Scientist: The target is a virion structural protein, or possibly one domain of it: MSMTPINYNLVVKELSNGLVALDSDEAKRLNFRPGLDLSEFRTIRYGAGRQRGVTAHAVDMAAKHRGSVLYLVHAVALRDEVVEKFHAKASGDGWLTVHSGYLPENWQNATGSGLSGYEKFSLVIVDEAGFFFNKFSFDKIYRSLADVVTPDVVIHLIN

The starting minibinder is: RDEIHRLKRIPASEEEWERRAREARALAERIVARSAAASGASEEELERRLERVRIERSPAPGGDLILKLIIVL

Predicted structure:
Amino acid sequence: MSMTPINYNLVVKELSNGLVALDSDEAKRLNFRPGLDLSEFRTIRYGAGRQRGVTAHAVDMAAKHRGSVLYLVHAVALRDEVVEKFHAKASGDGWLTVHSGYLPENWQNATGSGLSGYEKFSLVIVDEAGFFFNKFSFDKIYRSLADVVTPDVVIHLIN
Amino acid sequence: RDEIHRLKRIPASEEEWERRAREARALAERIVARSAAASGASEEELERRLERVRIERSPAPGGDLILKLIIVL
Repeated sequence: MSMTPINYNLVVKELSNGLVALDSDEAKRLNFRPGLDLSEFRTIRYGAGRQRGVTAHAVDMAAKHRGSVLYLVHAVALRDEVVEKFHAKASGDGWLTVHSGYLPENWQNATGSGLSGYEKFSLVIVDEAGFFFNKFSFDKIYRSLADVVTPDVVIHLIN
Repeated sequence: RDEIHRLKRIPASEEEWERRAREARALAERIVARSAAASGASEEELERRLERVRIERSPAPGGDLILKLIIVL
């Protein structure tokens, strides 16, 4: 085991320096369609291999986030793990939404319940993203996200 | 199968619990109704989906509560 454990908060901070604001001159010049702008400008990818504490980090980040969190998982067992860890870590006042499937209309309906305008996600986490996108279409997921996220969203693809 | 789990930490108070639980059920009913409408579901199917909505109460560290809303679509 390393004498220097992985500081995921620092990893996120450093990778976030590369994010591009959707209203920036760069984003306007490139003029990517919705969804592609998210994958190109609002997404960070990281992980340190299996069982290196990245799920615990992701749940801690979700539990502390101010705003709505969408947490995407590929399997019921991972959903149950995330929910269990949230119970242990819940310290903020945000909602955590854990969704175990590919149903773009259900996400839109879930934020459609946000007729109040309060339900759009400002943090999206795809845990075990390799398995998730082997099962679900990357393009379809990102197109669906475009309708349900805030302009300042950060999307984490974690392995 | 497609499930949505929504969780929030809330203060340990029966008044707060009851208010948040009512809000969560109202939200779930809107979500289910919109999903049923989008899929062309019958009145009977809508009622069955509404019956699957679950609201669970559990303790949180520090004496607060966790509200969990489960929606099956």

Colleague: All structures and outcomes here are computed, not measured by experiment.

Scientist: The first candidate has E3D, P59L and I66Y. Binder Glu3 forms a salt bridge with target Arg79, Pro59 grazes target His87, and Ile66 rests against it. Is this an improvement?

Colleague: No, a large predicted regression. Asp3 keeps the bridge, Leu59 still grazes His87, and Tyr66 adds target Phe86. Binder Ile31 loses target Asn109, but the contacts hardly explain the drop.

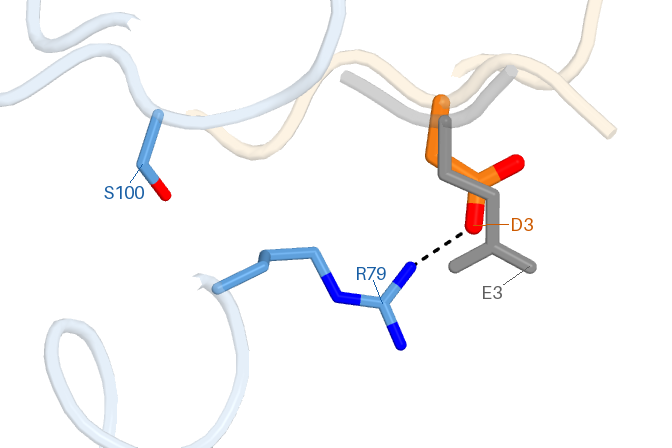
E3D near target Arg79 and Ser100, with the old side chain gray, the new one orange and target residues blue. Only one of the repeated predictions is pictured each time, with dashes for its possible hydrogen bonds; the discussion ignores those that don't recur across predictions.

Scientist: Binder Leu7 lies against target Val83 and Phe86 and pairs backbones with Leu96. Tell me what L7Y does to affinity.

Colleague: It sharply lowers predicted affinity, and no reliable binding mode emerges. Tyrosine's hydroxyl-tipped ring may be too long and polar for this hydrophobic spot.

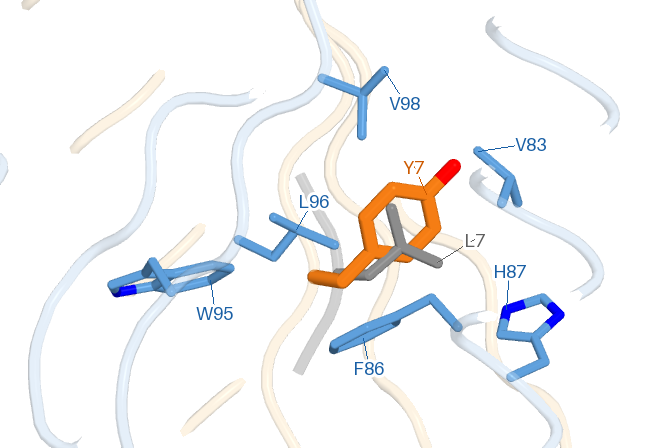
L7Y among target Val83, Phe86 and Leu96.

Scientist: Is it true that L27F, S35D and K68Q would leave binding unaffected? Binder Leu27 has no lasting contact, Ser35 hydrogen-bonds to target Asn106, and Lys68 leans on target Val83.

Colleague: No, predicted binding rises, making this the best design so far. Gln68 hydrogen-bonds to target His87, Asp35 only brushes Asn106, and Phe27 has no settled partner. Binder Ile4 gains target Trp107. The new hydrogen bond may help, but no swap is isolated.

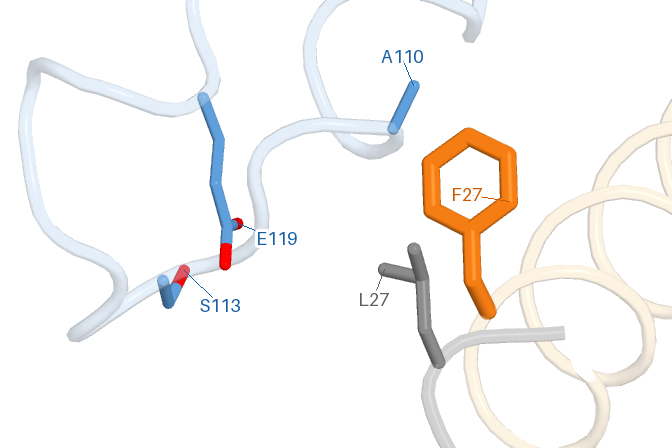
L27F near target Ala110, Ser113 and Glu119.

Scientist: Binder Lys8 lies on target Trp95 and hydrogen-bonds to the Asp93 backbone, while Phe27 and Arg30 lack steady partners. True or false: K8Y, F27I and R30H strengthen binding.

Colleague: False; modelled binding gets much weaker. Ile27 reaches target Tyr118, but Tyr8 and His30 hold nothing consistently. The binder shifts, and its Arg6 and Leu67 leave Trp95. Losing lysine's anchoring may contribute.

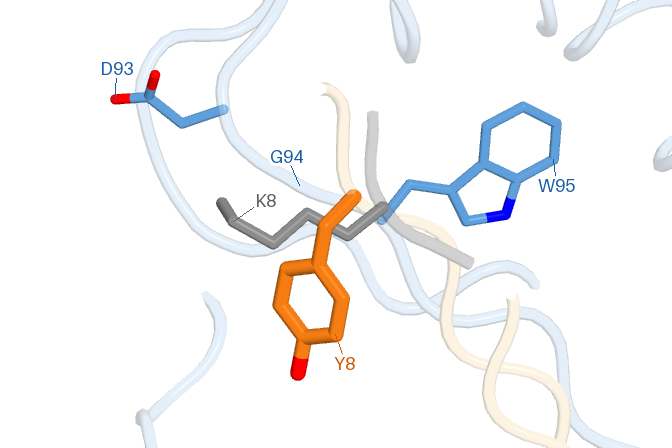
K8Y beside target Asp93, Gly94 and Trp95.

Scientist: Are H5R, L7W and F27L likely to strengthen binding? Binder His5 touches target Arg79 and Val83 and pairs backbones with Val98. Leu7 sits on target Val83 and Phe86, and Phe27 is unengaged.

Colleague: No, they probably weaken it greatly, as the prediction finds no convincing placement. Tryptophan may crowd the site as tyrosine seemed to, though the other swaps could contribute.

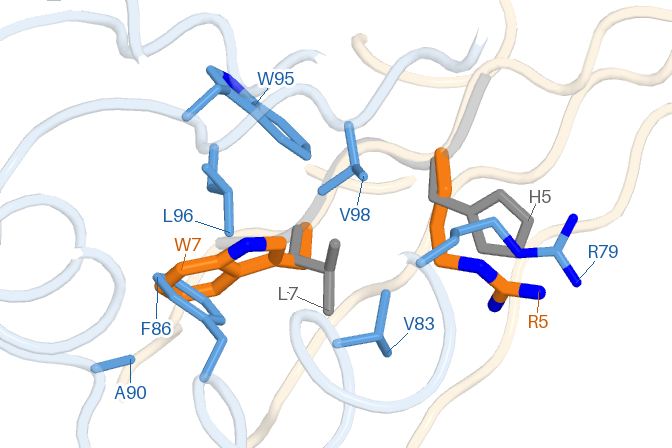
L7W and H5R laid onto the earlier design's pose, near target Arg79, Val83 and Phe86.

Scientist: Binder Asp2 skims target His99, Ser100 and Tyr102, and Glu3 bridges to target Arg79. Arg6 covers target Trp95 and Thr97, hydrogen-bonding to the latter. Would D2N, E3Q and R6Q strengthen the grip?

Colleague: Yes, the computed grip strengthens, and this becomes the best design so far. Asn2 and Gln3 touch only lightly, so the salt bridge appears dispensable. Gln6 keeps arginine's contacts and adds target Trp107. A neutral chain may suit that aromatic patch, though the three swaps share the credit.

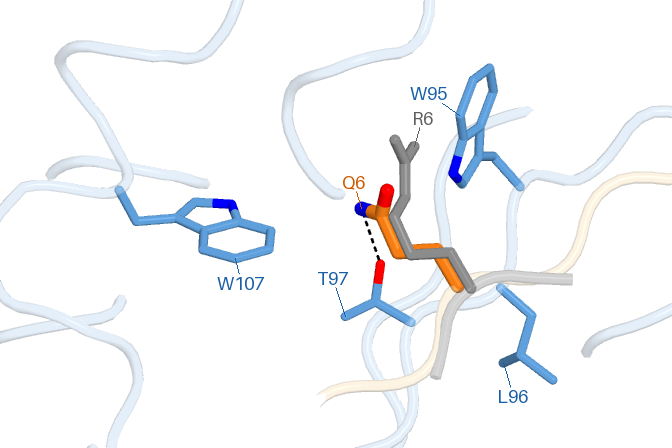
R6Q beside target Trp95, Thr97 and Trp107.

Scientist: Does the N2D, P61D, I66V candidate improve binding? Binder Asn2 brushes target His99 and Ser100, Pro61 rests on target Ala88 and Lys89, and Ile66 on target His87.

Colleague: No, predicted binding falls steeply. Asp2 meets target His99 and Val66 adds target Phe86, but Asp61 keeps only Ala88, and binder Ser58 loses its hydrogen bond to His87. Removing proline's rigidity may unsettle that region.

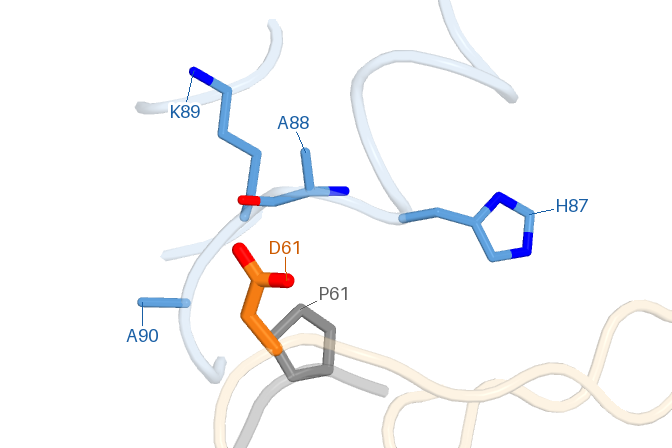
P61D near target His87, Ala88 and Lys89.

Scientist: In the best design so far, binder Phe27 now nestles against target Trp107, Ala110 and Leu115, while Ser58 and Gln68 hydrogen-bond to target His87. Tell me what F27Y, S58Y and Q68R do to affinity.

Colleague: They lower expected affinity considerably. Tyr27 retains only Leu115, Tyr58 merely leans on His87, and Arg68 turns to target Val83. Losing both hydrogen bonds along with hydrophobic contact plausibly accounts for it.

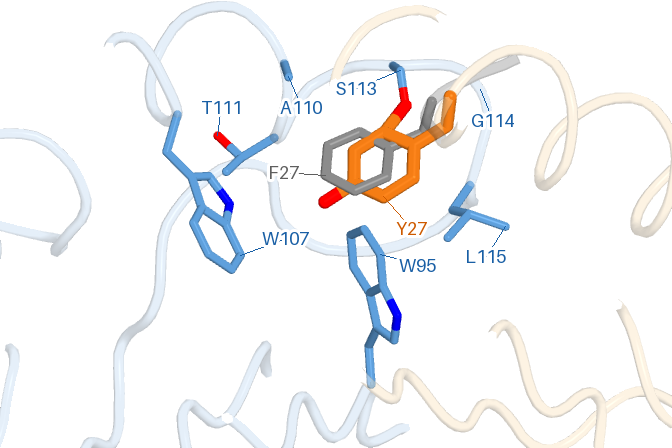
F27Y near target Trp107, Ala110 and Leu115.

Scientist: Binder Gln6 touches target Trp95, Thr97 and Trp107, with a hydrogen bond to Thr97. Is it true that Q6M would leave binding unaffected?

Colleague: No, predicted binding rises, giving a new best design so far. Met6 gives up the hydrogen bond but keeps all three partners and adds target Tyr118. Its flexible, nonpolar chain probably fits well between the rings. Binder Arg20 and Glu23 also gain hydrogen bonds to target Ser116.

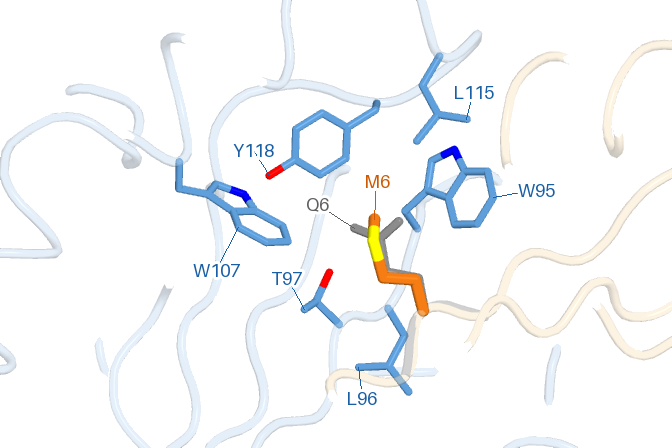
Q6M among target Trp95, Thr97, Trp107 and Tyr118.

Scientist: Binder Phe27 contacts target Trp107, Thr111 and Leu115, Asp35 grazes target Pro104, and Ile66 meets target His87 and Ala90. True or false: F27N, D35G and I66V strengthen binding.

Colleague: False; computed binding is far weaker. Asn27 hydrogen-bonds to the backbone of target Gly114 and Leu115, Gly35 skims target Asn109, and Val66 loses Ala90. Binder Met6 also leaves Trp107. The polar bonds seem a poor exchange for the lost nonpolar contact.

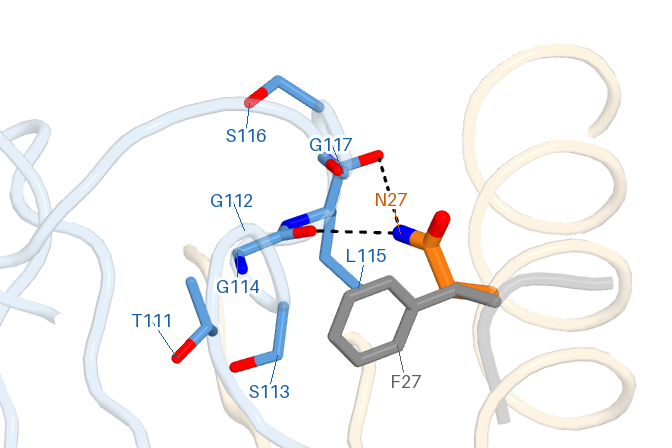
F27N beside target Thr111, Gly114 and Leu115.

Scientist: Are M6W, K8I and F27S likely to strengthen binding? Binder Met6 and Phe27 share target Trp107, and Lys8 holds target Asp93 and Trp95.

Colleague: No, binding is predicted to weaken drastically, with no dependable arrangement of the complex. Tryptophan could overfill its site, isoleucine cannot make lysine's hydrogen bond, and serine removes a ring, but the cause is unresolved.

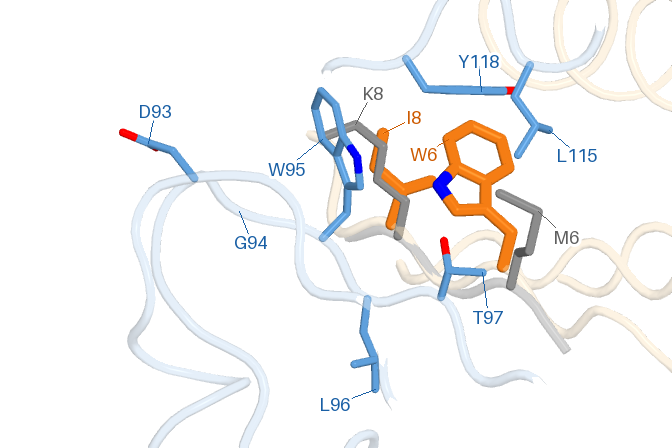
M6W and K8I near target Asp93, Trp95 and Tyr118.

Scientist: Binder Met6 spans target Trp95, Thr97, Trp107 and Tyr118, Leu7 touches target Val83 and Phe86, and Arg19 grazes target Ser116. Would M6F, L7F and R19D strengthen the grip?

Colleague: No, the modelled grip weakens greatly. Phe6 keeps methionine's partners, Phe7 adds target His87, Leu96 and Val98, and Asp19 disengages. Binder Gln3, His5 and Arg20 lose hydrogen bonds, so the rigid rings may displace their neighbours despite touching more.

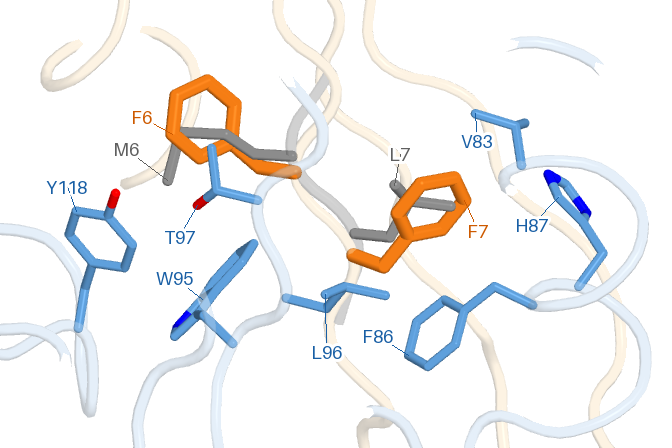
L7F and M6F near target Val83, Phe86, Trp95 and Tyr118.

Scientist: Does the H5R, M6I, F27L candidate improve binding? Binder His5 hydrogen-bonds to target Arg79, Met6 reaches target Trp107 and Tyr118, and Phe27 touches target Trp107, Thr111 and Leu115.

Colleague: No, a major predicted regression. Arg5 puts positive charge beside Arg79, Ile6 keeps only target Trp95 and Thr97, and Leu27 only Leu115. Repulsion and shorter reach could both matter.

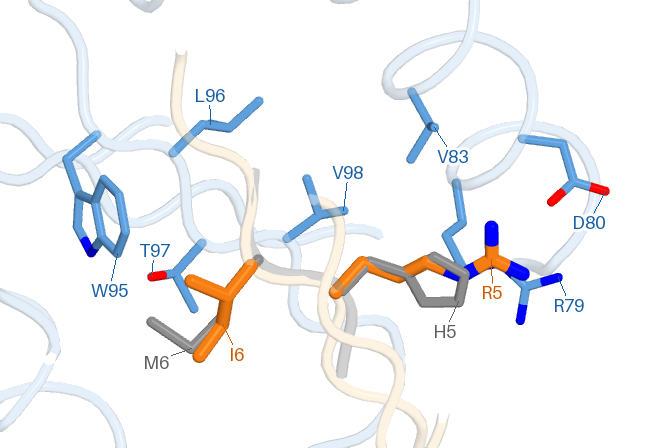
H5R and M6I near target Arg79, Val83, Trp95 and Thr97.

Scientist: Binder Arg30 lightly touches target Ala110, Gly114 and Leu115. Tell me what R30T does to affinity.

Colleague: Predicted affinity is essentially unchanged, so the swap isn't kept. Thr30 settles on Ala110 and binder Phe27 gains target Tyr118, perhaps offsetting lost hydrogen bonds to target Ser116.

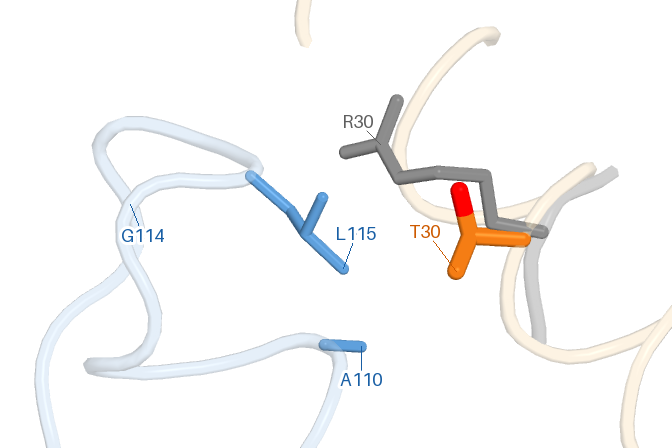
R30T near target Ala110, Gly114 and Leu115.

Scientist: Binder Arg34 lies along target Asn109 and Ala110. Is it true that R34L would leave binding unaffected?

Colleague: Yes, essentially unaffected in the prediction, and Arg34 stays. Leu34 keeps both partners and adds target Asn106, while some hydrogen bonds elsewhere disappear. Arginine's charge seems unnecessary here.

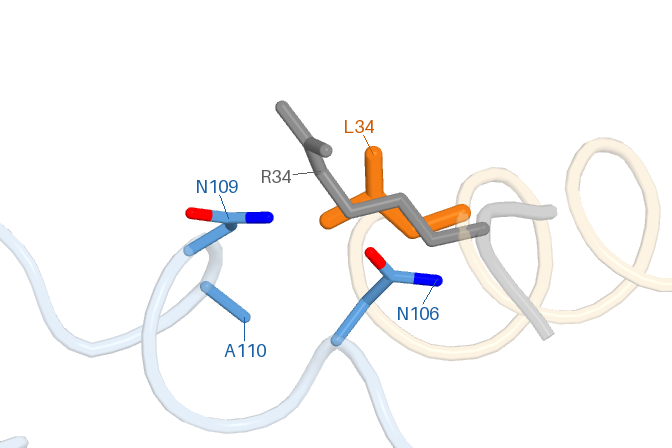
R34L beside target Asn106, Asn109 and Ala110.

Scientist: Binder Ile4 rests on target His99, Pro104 and Trp107, Leu7 on target Val83 and Phe86, and Glu23 hydrogen-bonds to target Ser116. True or false: I4S, L7M and E23Y strengthen binding.

Colleague: False; expected binding drops substantially. Met7 keeps leucine's contacts and adds packing with target Leu96, but Ser4 only hydrogen-bonds to His99, and Tyr23 just leans on Ser116. Binder Met6 loses Trp107 too, so uncovering that ring may be costly.

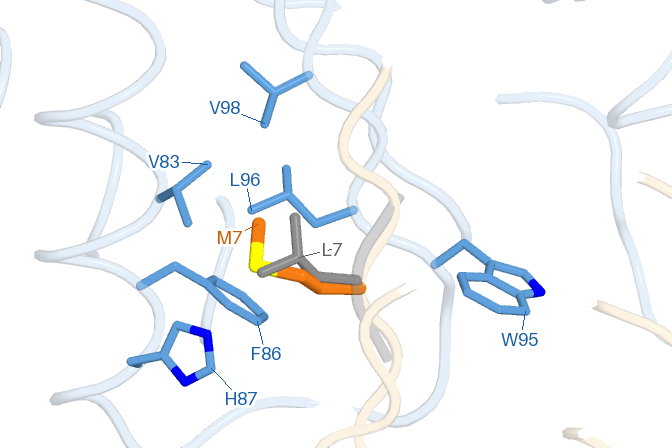
L7M among target Val83, Phe86 and Leu96.

Scientist: Which design comes out best overall?

Colleague: The one carrying D2N, E3Q, L27F, S35D, K68Q and methionine in place of the original Arg6. Its predicted binding is far better than the start's, with a confidently modelled interface: RNQIHMLKRIPASEEEWERRAREARAFAERIVARDAAASGASEEELERRLERVRIERSPAPGGDLILQLIIVL

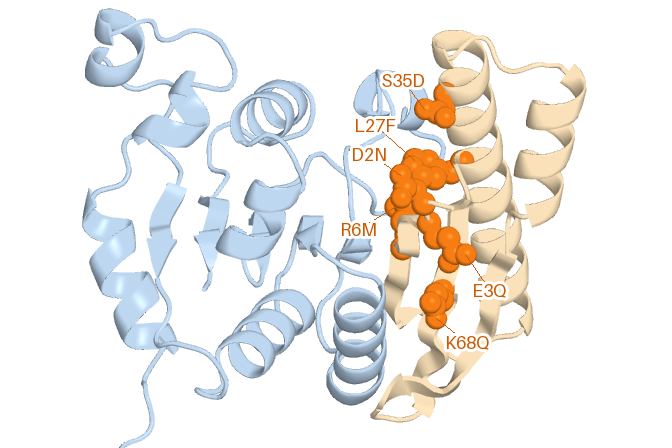
The final complex, with the target pale blue, the binder pale orange and side chains that differ from the start as orange spheres.

Scientist: What does this target want from a binder?

Colleague: The predictions favor a binder strand whose backbone pairs with target Leu96 and Val98 at positions 7 and 5. Position 7 suits leucine, against target Val83 and Phe86, and position 6 suits flexible, nonpolar methionine, among target Trp95, Trp107 and Tyr118. Those two preferences have the firmest support from single swaps.

With less certainty, they favor hydrophobic Ile4 and Phe27 around target Trp107, and Pro61 and Ile66 against the target helix bearing His87. They also favor hydrogen-bonding side chains: His5 for target Arg79, Lys8 for the target Asp93 backbone, Glu23 for target Ser116 and Ser58 for target His87. Binder positions 30 and 34 each tolerate an uncharged replacement.

They argue against tyrosine at binder position 7. From combined swaps, they also caution against other rings at 6 or 7, positive charge at 5, and small polar residues at 4 or 27.